# Tuning a minibinder against Mu-like prophage protein gp16

How can a small protein grip a surface where charged side chains crowd around patches of hydrocarbon? It has to cover the greasy parts while finding partners for the charges it encloses. That was the problem posed by the bacterial Mu-like prophage protein gp16, approached here with a 91-residue helical minibinder. All structures and binding outcomes below came from computation, not from experiment.

Target sequence: MGMSLSADRRRALLGLAHKAAIDLGMDEQTRRMAQAAFAGHESLRDFSDEQLVAWCWELKRRGADIGIPAPAPLGGSGFGRPTPAQWATIERLVASLGLSDDGFRSFVKRTTGLDLPRFMTRADASKVITGLERWARSRGVDTRSKTRQAIEALMGDGDV

Starting binder: MKRRKLTRKEKEEILEDEGDSAEGLISTLQAFEGYDEDDRIDLAYLMLKRLAKNPKEAEKLAKYLSENMPPEMQKKFIKFVKEKLKEKAKR

In silico complex, binder last:
């Protein structure tokens, strides 16, 4: 019975392993050699789930300042209060839709079940943003932030 | 607090292990929270370029960046992207 990681957990440990190696001052050649010596693979992509967990602990034992790995929550960083960027996005969308405070509260209650928006988590805020964007699009309102516009320009202009 | 600069080679090696998954790339950005802001912006840029031919994953990353980069960091990111587009236009 071997250890099996969720996809979210494996992705988190991959990032931590890279951070740990960099914090320890390993150049890429040193890192790849150490990984090959540890698990028989130069690339973390080829580590089994058990090998990846063991390697993260080995890097921590060598002095890397990585936090004690906790099981990664599903959906990444969905916990905690909404981010400043999420609130800014919500405020912009609410203004674009002309929602009153009561209208916004009703939308949040319908979307998340919460009576008060101040109790939203980051995951709740993400759902509210998605819903507000869909609503604005159905009314023909351009919902794109300047950040999204820049990304779309990059993705469409910088290719082939 | 010490903020080590990342070399271009290090950024490319990080991306090679993550494949083409927005979730993996996002997890890597989260692991580098606290690093130099310009390096994190450059990583985000490289990640978007990596996803250029995968619109579904690119949209997931775009949503993450727009919802999770601090607003001041988003201003720097926008400026950075505009400069990259100008560099391409000069060739």
């Amino acid at each position: 019975m071997g250890m099996s990681l969720s996809a979210d957990r494996r992705r988190a440990l991959l990032g931590l392993a890279h951070k740990a190696a960099i914090d320890l001052g390993m150049d890429e050649q040193t890192r790849r050699m150490a990984q090959a010596a540890f698990a028989g693979h130069e690339s973390l992509r080829d580590f089994s789930d058990e090998q990846l967990v063991a390697w993260c602990w080995e890097l921590k034992r060598r002095g890397a300042d990585i936090g004690i790995p906790a099981p990664a929550p599903l959906g990444g960083s969905g916990f905690g209060r909404p981010t400043p960027a999420q609130w800014a996005t919500i405020e912009r969308l609410v203004a674009s839709l002309g929602l009153s405070d009561d209208g916004f509260r009703s939308f949040v209650k319908r979307t998340t079940g919460l009576d008060l928006p101040r109790f939203m988590t980051r995951a709740d805020a993400s759902k509210v943003i998605t819903g507000l964007e869909r609503w604005a699009r159905s009314r023909g309102v351009d919902t794109r932030s300047k950040t999204r516009q820049a990304i779309e320009a990059l993705m469409g202009d910088g290719d082939v | 607090m010490k903020r080590r600069k990342l070399t271009r080679k290090e950024k490319e090696e990080i991306l090679e292990d993550e494949g083409d998954s927005a979730e993996g790339l996002i997890s890597t950005l989260q692991a580098f929270e606290g690093y130099d802001e310009d390096d994190r912006i450059d990583l985000a840029y490289l990640m978007l370029k990596r996803l250029a031919k995968n619109p579904k994953e690119a949209e997931k990353l775009a949503k993450y960046l727009s919802e999770n980069m601090p607003p001041e960091m988003q201003k720097k990111f926008i400026k950075f992207v505009k400069e990259k587009l100008k560099e391409k236009a000069k060739r």

In the starting model, binder helices 1 and 2 met the target's N-terminal region, while helices 3 to 5 reached its C-terminal part. Each design altered the running best, initially the starting binder, and was compared with it. Substituted residues always belong to the binder.

## Design 1: positions 81 and 88

Tryptophan in place of Val81, with arginine in place of Lys88, gave a predicted loss. On helix 5, Val81 had rested against target Ala150, and Lys88 had hydrogen-bonded to the backbone of target Asp157. The variant could not be placed reliably, leaving the cause unclear, and was dropped.

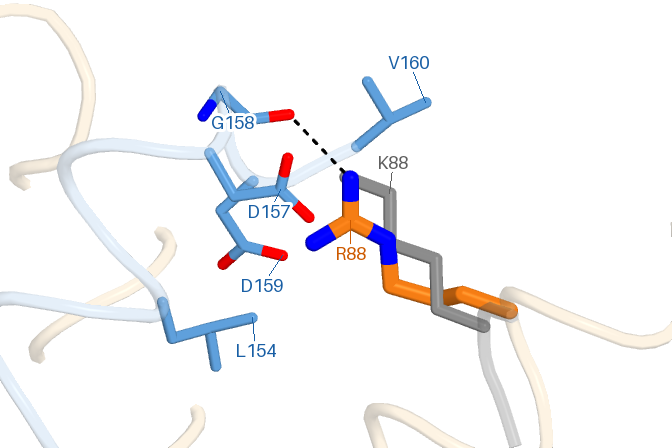
Arginine (orange) in place of Lys88 (gray), with target residues including Leu154 and Asp157 in blue. Dashes in these pictures mark polar contacts in a single prediction; the text goes by what most predictions agree on, which may be fewer bonds.

## Design 2: positions 48 and 77

Alanine in place of Leu48 and glutamine in place of Phe77 were predicted to weaken binding greatly. Leu48, on helix 3, had nestled against target Ile151, Leu154 and Met155, and Phe77, on helix 5, against target Thr147 and Ile151. No dependable pose emerged, but shrinking one hydrophobic side chain and making the other polar plausibly undermined this greasy patch.

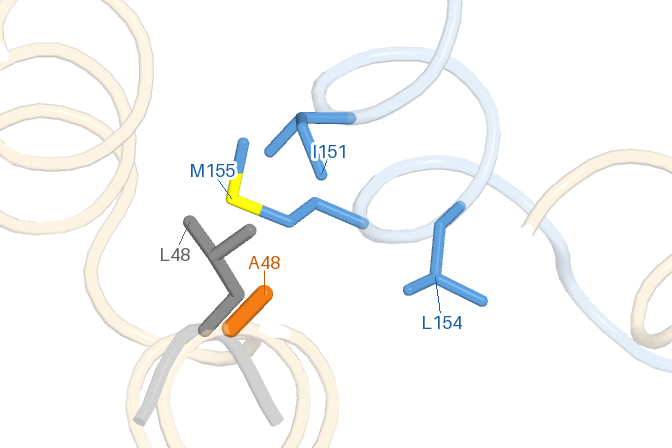
Alanine in place of Leu48, with target Ile151, Leu154 and Met155.

## Design 3: positions 23 and 67

With phenylalanine in place of Glu23 and aspartate in place of Glu67, computed binding went down sharply. Glu23, on helix 2, had lain against target Arg11. Glu67, on helix 4, had hydrogen-bonded to target Thr83, Gln86 and Ser126. Aspartate keeps the charge but has less reach, which may have strained that network, although the variant's placement was too uncertain to tell.

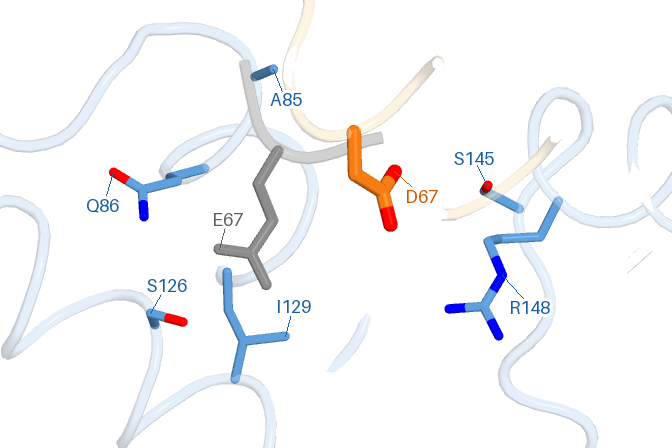
Aspartate in place of Glu67, laid onto the earlier pose, with target Gln86, Ser126 and Ile129.

## Design 4: positions 16 and 21

Lysine in place of Glu16 and histidine in place of Ser21 were expected to reduce affinity. Glu16, on helix 1, had formed a salt bridge with target Arg32 and a backbone hydrogen bond to target Arg45; the loop residue Ser21 only grazed target Arg11. The new pose was unresolved, but a positive charge near two arginines would plausibly be repelled.

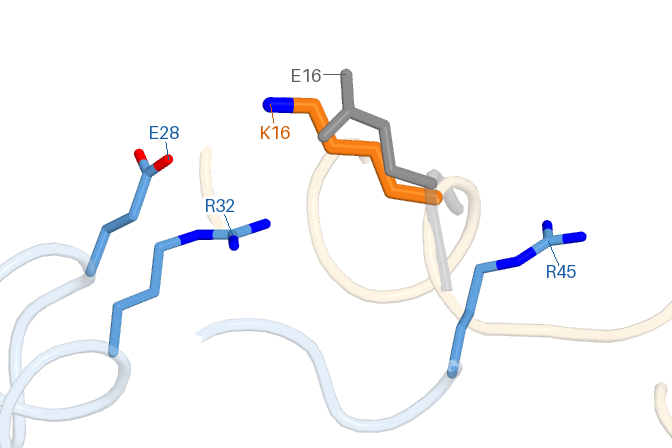
Lysine in place of Glu16, with target Glu28, Arg32 and Arg45.

## Design 5: positions 4 and 48

A large predicted loss followed from alanine in place of Arg4 and glutamate in place of Leu48. Arg4, in the opening loop, had hardly reached target Ile22, making position 48 the likelier cause: a carboxylate is costly to bury against hydrocarbon. Without a trustworthy pose, this remained an inference.

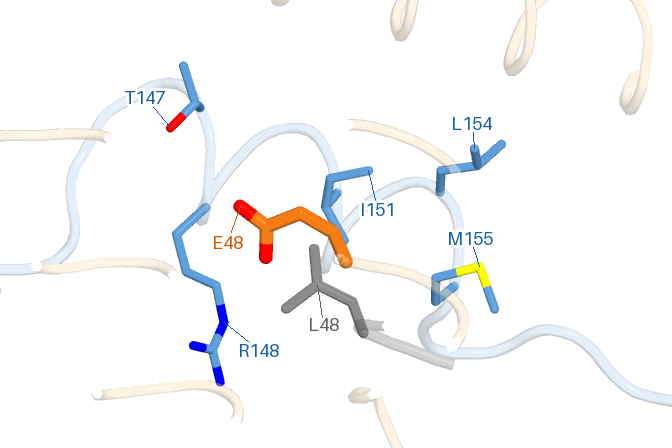
Glutamate in place of Leu48, with target Ile151, Leu154 and Met155.

## Design 6: positions 48 and 71

Histidine in place of Leu48, together with valine in place of Pro71, was predicted to be damaging. The polar ring kept target Ile151 but lost Leu154 and Met155. On helix 5, position 71 moved from target Pro84 to Ala85, and binder Gln74 stopped packing against target Thr147. All three replacements of Leu48 had accompanied losses, suggesting that this pose favored a sizeable nonpolar residue there.

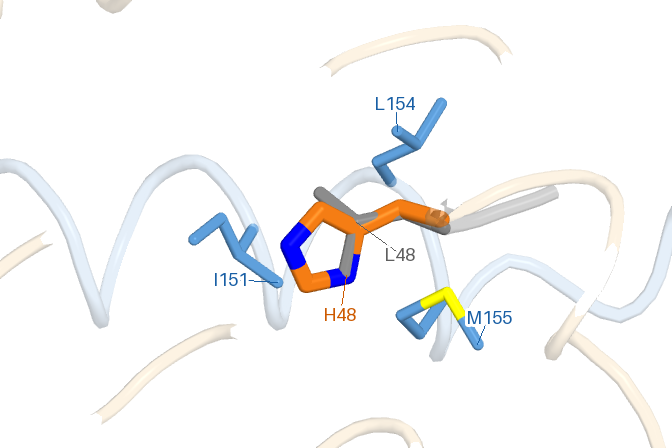
Histidine in place of Leu48, with target Ile151, Leu154 and Met155.

## Design 7: positions 30, 67, 74 and 85

Glutamate in place of Gln30, lysine in place of Glu67, asparagine in place of Gln74 and isoleucine in place of Leu85 were expected to reduce affinity severely. Gln30 had no stable partner, but Gln74 had hydrogen-bonded to target Thr147, and Leu85 had touched target Ala153 and Asp157. Glu67's hydrogen bonds may again have suffered, since lysine's ammonium group cannot accept them. No reliable complex was obtained to separate the effects.

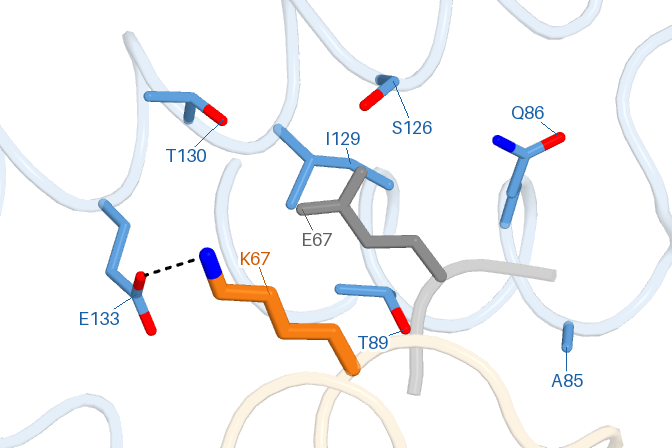
Lysine in place of Glu67, with target Gln86, Ser126 and Ile129.

## Design 8: positions 16 and 45

Tryptophan in place of Glu16 and phenylalanine in place of Tyr45 were predicted to be tolerated, with essentially no change. Trp16 lost the salt bridge to target Arg32 but kept the backbone hydrogen bond to target Arg45. Phe45, on helix 3, met target Leu154 as tyrosine had. Neither the salt bridge nor the hydroxyl seemed essential, and the starting binder remained the running best.

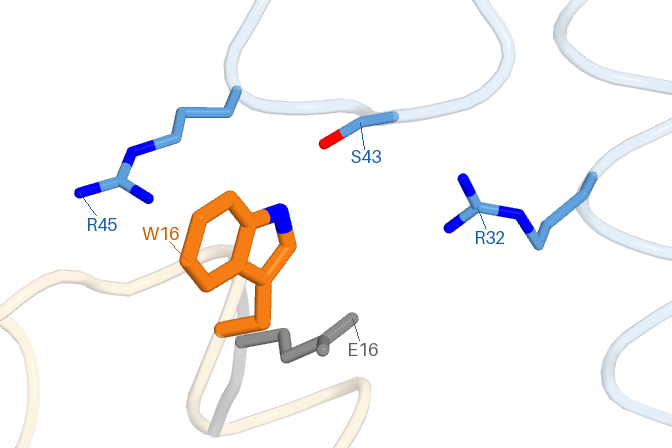
Tryptophan in place of Glu16, with target Arg32, Ser43 and Arg45.

## Design 9: positions 18 and 49

Glutamine in place of Glu18 and glutamate in place of Lys49 gave a predicted gain. Glu18, on helix 1, had only brushed the target; Gln18 hydrogen-bonded to the backbone of target Arg11 and lay against target Leu14. An amide can donate a hydrogen bond and is easier to bury than a carboxylate, which may have helped.

Binder Asp17 also traded its bonds with target Arg31 and Ser43 for bonds with Arg45. Position 49, on helix 3, had no lasting contact either way, though an indirect effect was possible. Both substitutions were carried forward.

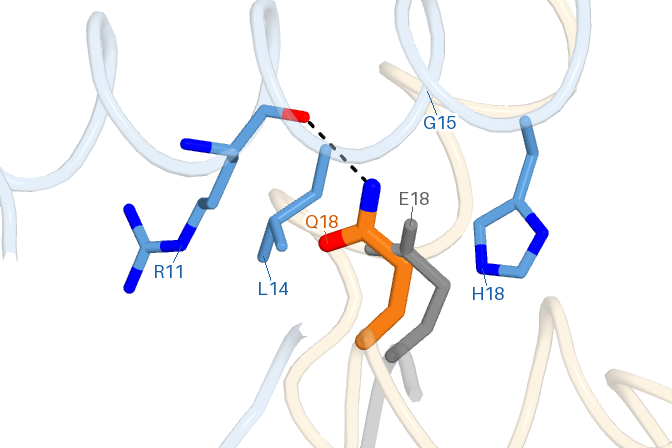
Glutamine in place of Glu18, with target Arg11, Leu14, Gly15 and His18.

## Design 10: positions 10 and 24

Computed binding went down with tyrosine in place of Glu10 and valine in place of Gly24. Despite the like charge, Glu10 on helix 1 had lain against target Glu28, as well as Ile22; tyrosine held neither. Val24, on helix 2, reached target Pro71, and the binder shifted, pulling its Leu6 and Lys9 off their partners. The added bulk may have unseated helix 1, and the design was set aside.

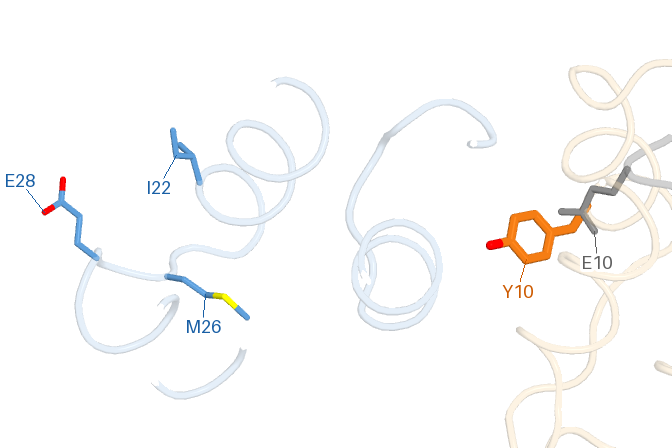
Tyrosine in place of Glu10, with target Ile22, Met26 and Glu28.

## Design 11: positions 4, 17, 27 and 85

Glutamate in place of Arg4, tyrosine in place of Asp17, alanine in place of Ser27 and aspartate in place of Leu85 produced a large predicted loss. Asp17 had bonded to target His18 and Arg45, and a bulky neutral ring could not reproduce its salt bridge. Ser27 had touched target Arg11, Leu85 had covered target Ala153 and Leu154, and Arg4 was peripheral. With the pose uncertain, no single cause could be assigned.

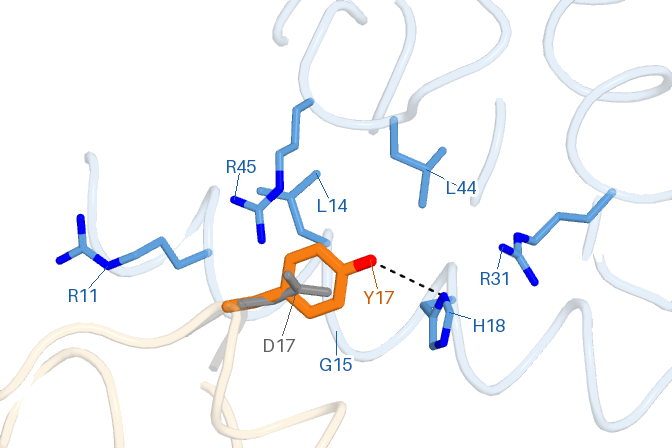
Tyrosine in place of Asp17, with target His18, Arg31, Leu44 and Arg45.

## Design 12: positions 13, 23, 30 and 63

Leucine in place of Glu13, lysine in place of Glu23, serine in place of Gln30 and arginine in place of Lys63 were predicted to weaken binding. Leu13 forfeited helix 1's salt bridges to target Arg31 and Arg32, and Ser30 lost glutamine's faint contacts. Lys23 left target Arg11 and Leu74 to pair with target Asp8, while Arg63 on helix 4 paired with target Glu133. The new salt bridges apparently did not repay what was lost.

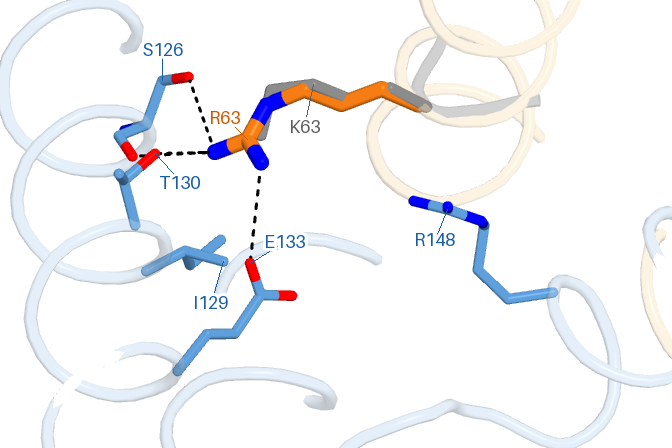
Arginine in place of Lys63, with target Ser126, Thr130 and Glu133.

## Design 13: positions 62 and 81

Serine in place of Ala62, with tryptophan in place of Val81, was predicted to be highly damaging. Ser62, on helix 4, kept target Ile151 but lost Arg148. Trp81 spread across target Ile151, Leu154 and Met155, while binder Tyr45 and Leu48 lost target Leu154. In this pose, the large ring may have displaced useful neighbors.

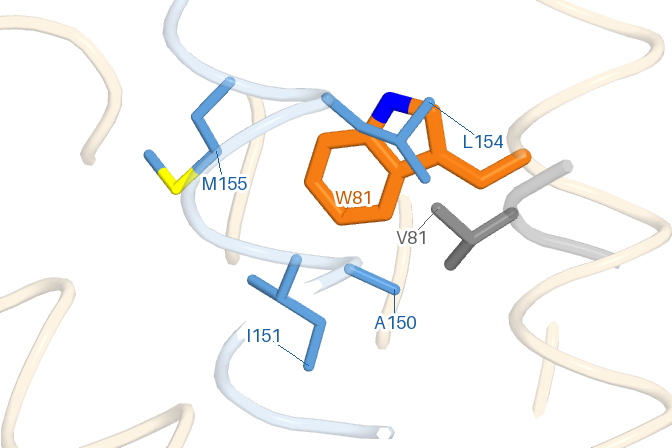
Tryptophan in place of Val81, with target Ala150, Ile151, Leu154 and Met155.

## Design 14: positions 28 and 88

Serine in place of Thr28 and arginine in place of Lys88 were expected to enhance affinity. On helix 2, the smaller serine just reached target Gly15, and binder Ala31 gained target Leu16, suggesting a closer fit. Arg88 hydrogen-bonded to the backbone of target Leu154, a residue lysine had only skimmed. Arg88 had also appeared in design 1's predicted loss, so its effect may have depended on context. This pair joined the running best.

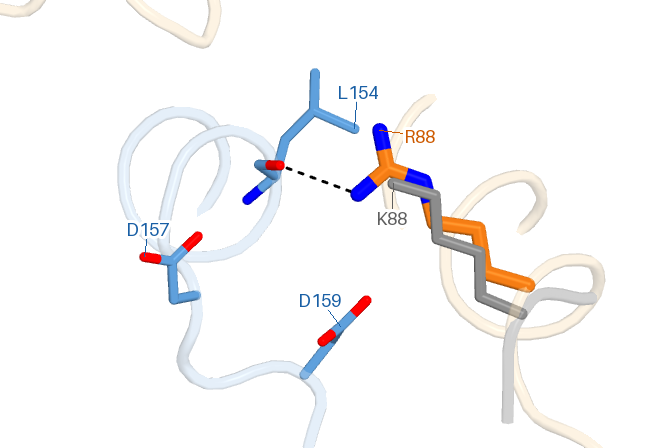
Arginine in place of Lys88, with target Leu154, Asp157 and Asp159.

## Design 15: positions 15, 36, 63 and 81

Isoleucine in place of Leu15, proline in place of Asp36, glutamate in place of Lys63 and tryptophan in place of Val81 were predicted to strengthen binding. None of the new side chains held a steady target contact. Instead, the pose shifted: position 63 gave up target Ser126 and Thr130, and positions 48 and 81 left the C-terminal hydrophobic patch.

Binder Ser27 and Gln30 now hydrogen-bonded to target Arg118, and binder Glu33 formed a salt bridge with target Arg105. Trp81, present in two earlier predicted losses, may have been acceptable once clear of the interface. The contacts did not reveal which substitution drove the move, and all four were kept.

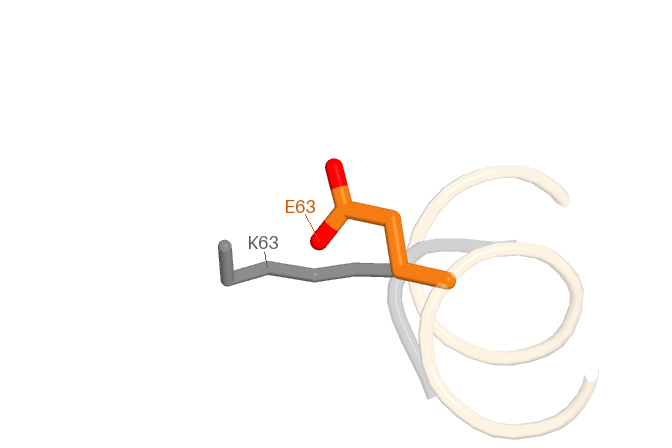
Glutamate in place of Lys63, with the old binder laid onto the new pose and no target residue close enough to draw.

## What the predictions favor

Design 15 was the overall best, combining the substitutions of designs 9, 14 and 15. Its predicted binding was far stronger than the starting binder's, and its interface was modelled with confidence.

Final binder: MKRRKLTRKEKEEIIEDQGDSAEGLISSLQAFEGYPEDDRIDLAYLMLERLAKNPKEAEKLAEYLSENMPPEMQKKFIKFWKEKLKERAKR

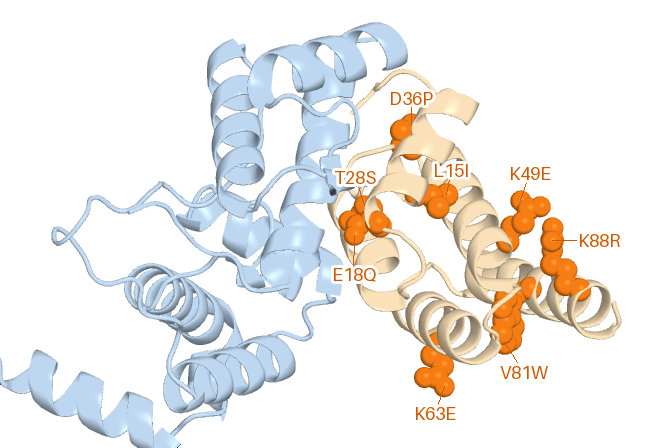
The final complex, with the target pale blue, the binder pale orange and side chains that differ from the start as orange spheres.

The predictions favored an interface carried by binder helices 1 and 2 and their adjoining loops. Nonpolar Leu6, Ile14, Ala31 and Phe32, with aromatic Tyr35, covered the target surface from Gly15 to Ile22. Acidic Glu13, Asp17 and Glu33 met target Arg31, Arg32, His18, Arg45 and Arg105. Neutral polar Gln18 bonded to the backbone of target Arg11, and Ser27 and Gln30 to target Arg118. Several of these positions were never varied, so their roles rested on modelled contacts alone.

Substitutions always came in groups, so the warnings are tentative. The predictions disfavored positive charge at binder position 16, removing the acids at 13 and 17, and bulky replacements at 10, 23 and 24. While the target's C-terminal part was engaged, they also favored Leu48, Phe77 and Glu67, and disfavored shrinking, polarizing or crowding the side chains on its hydrophobic patch.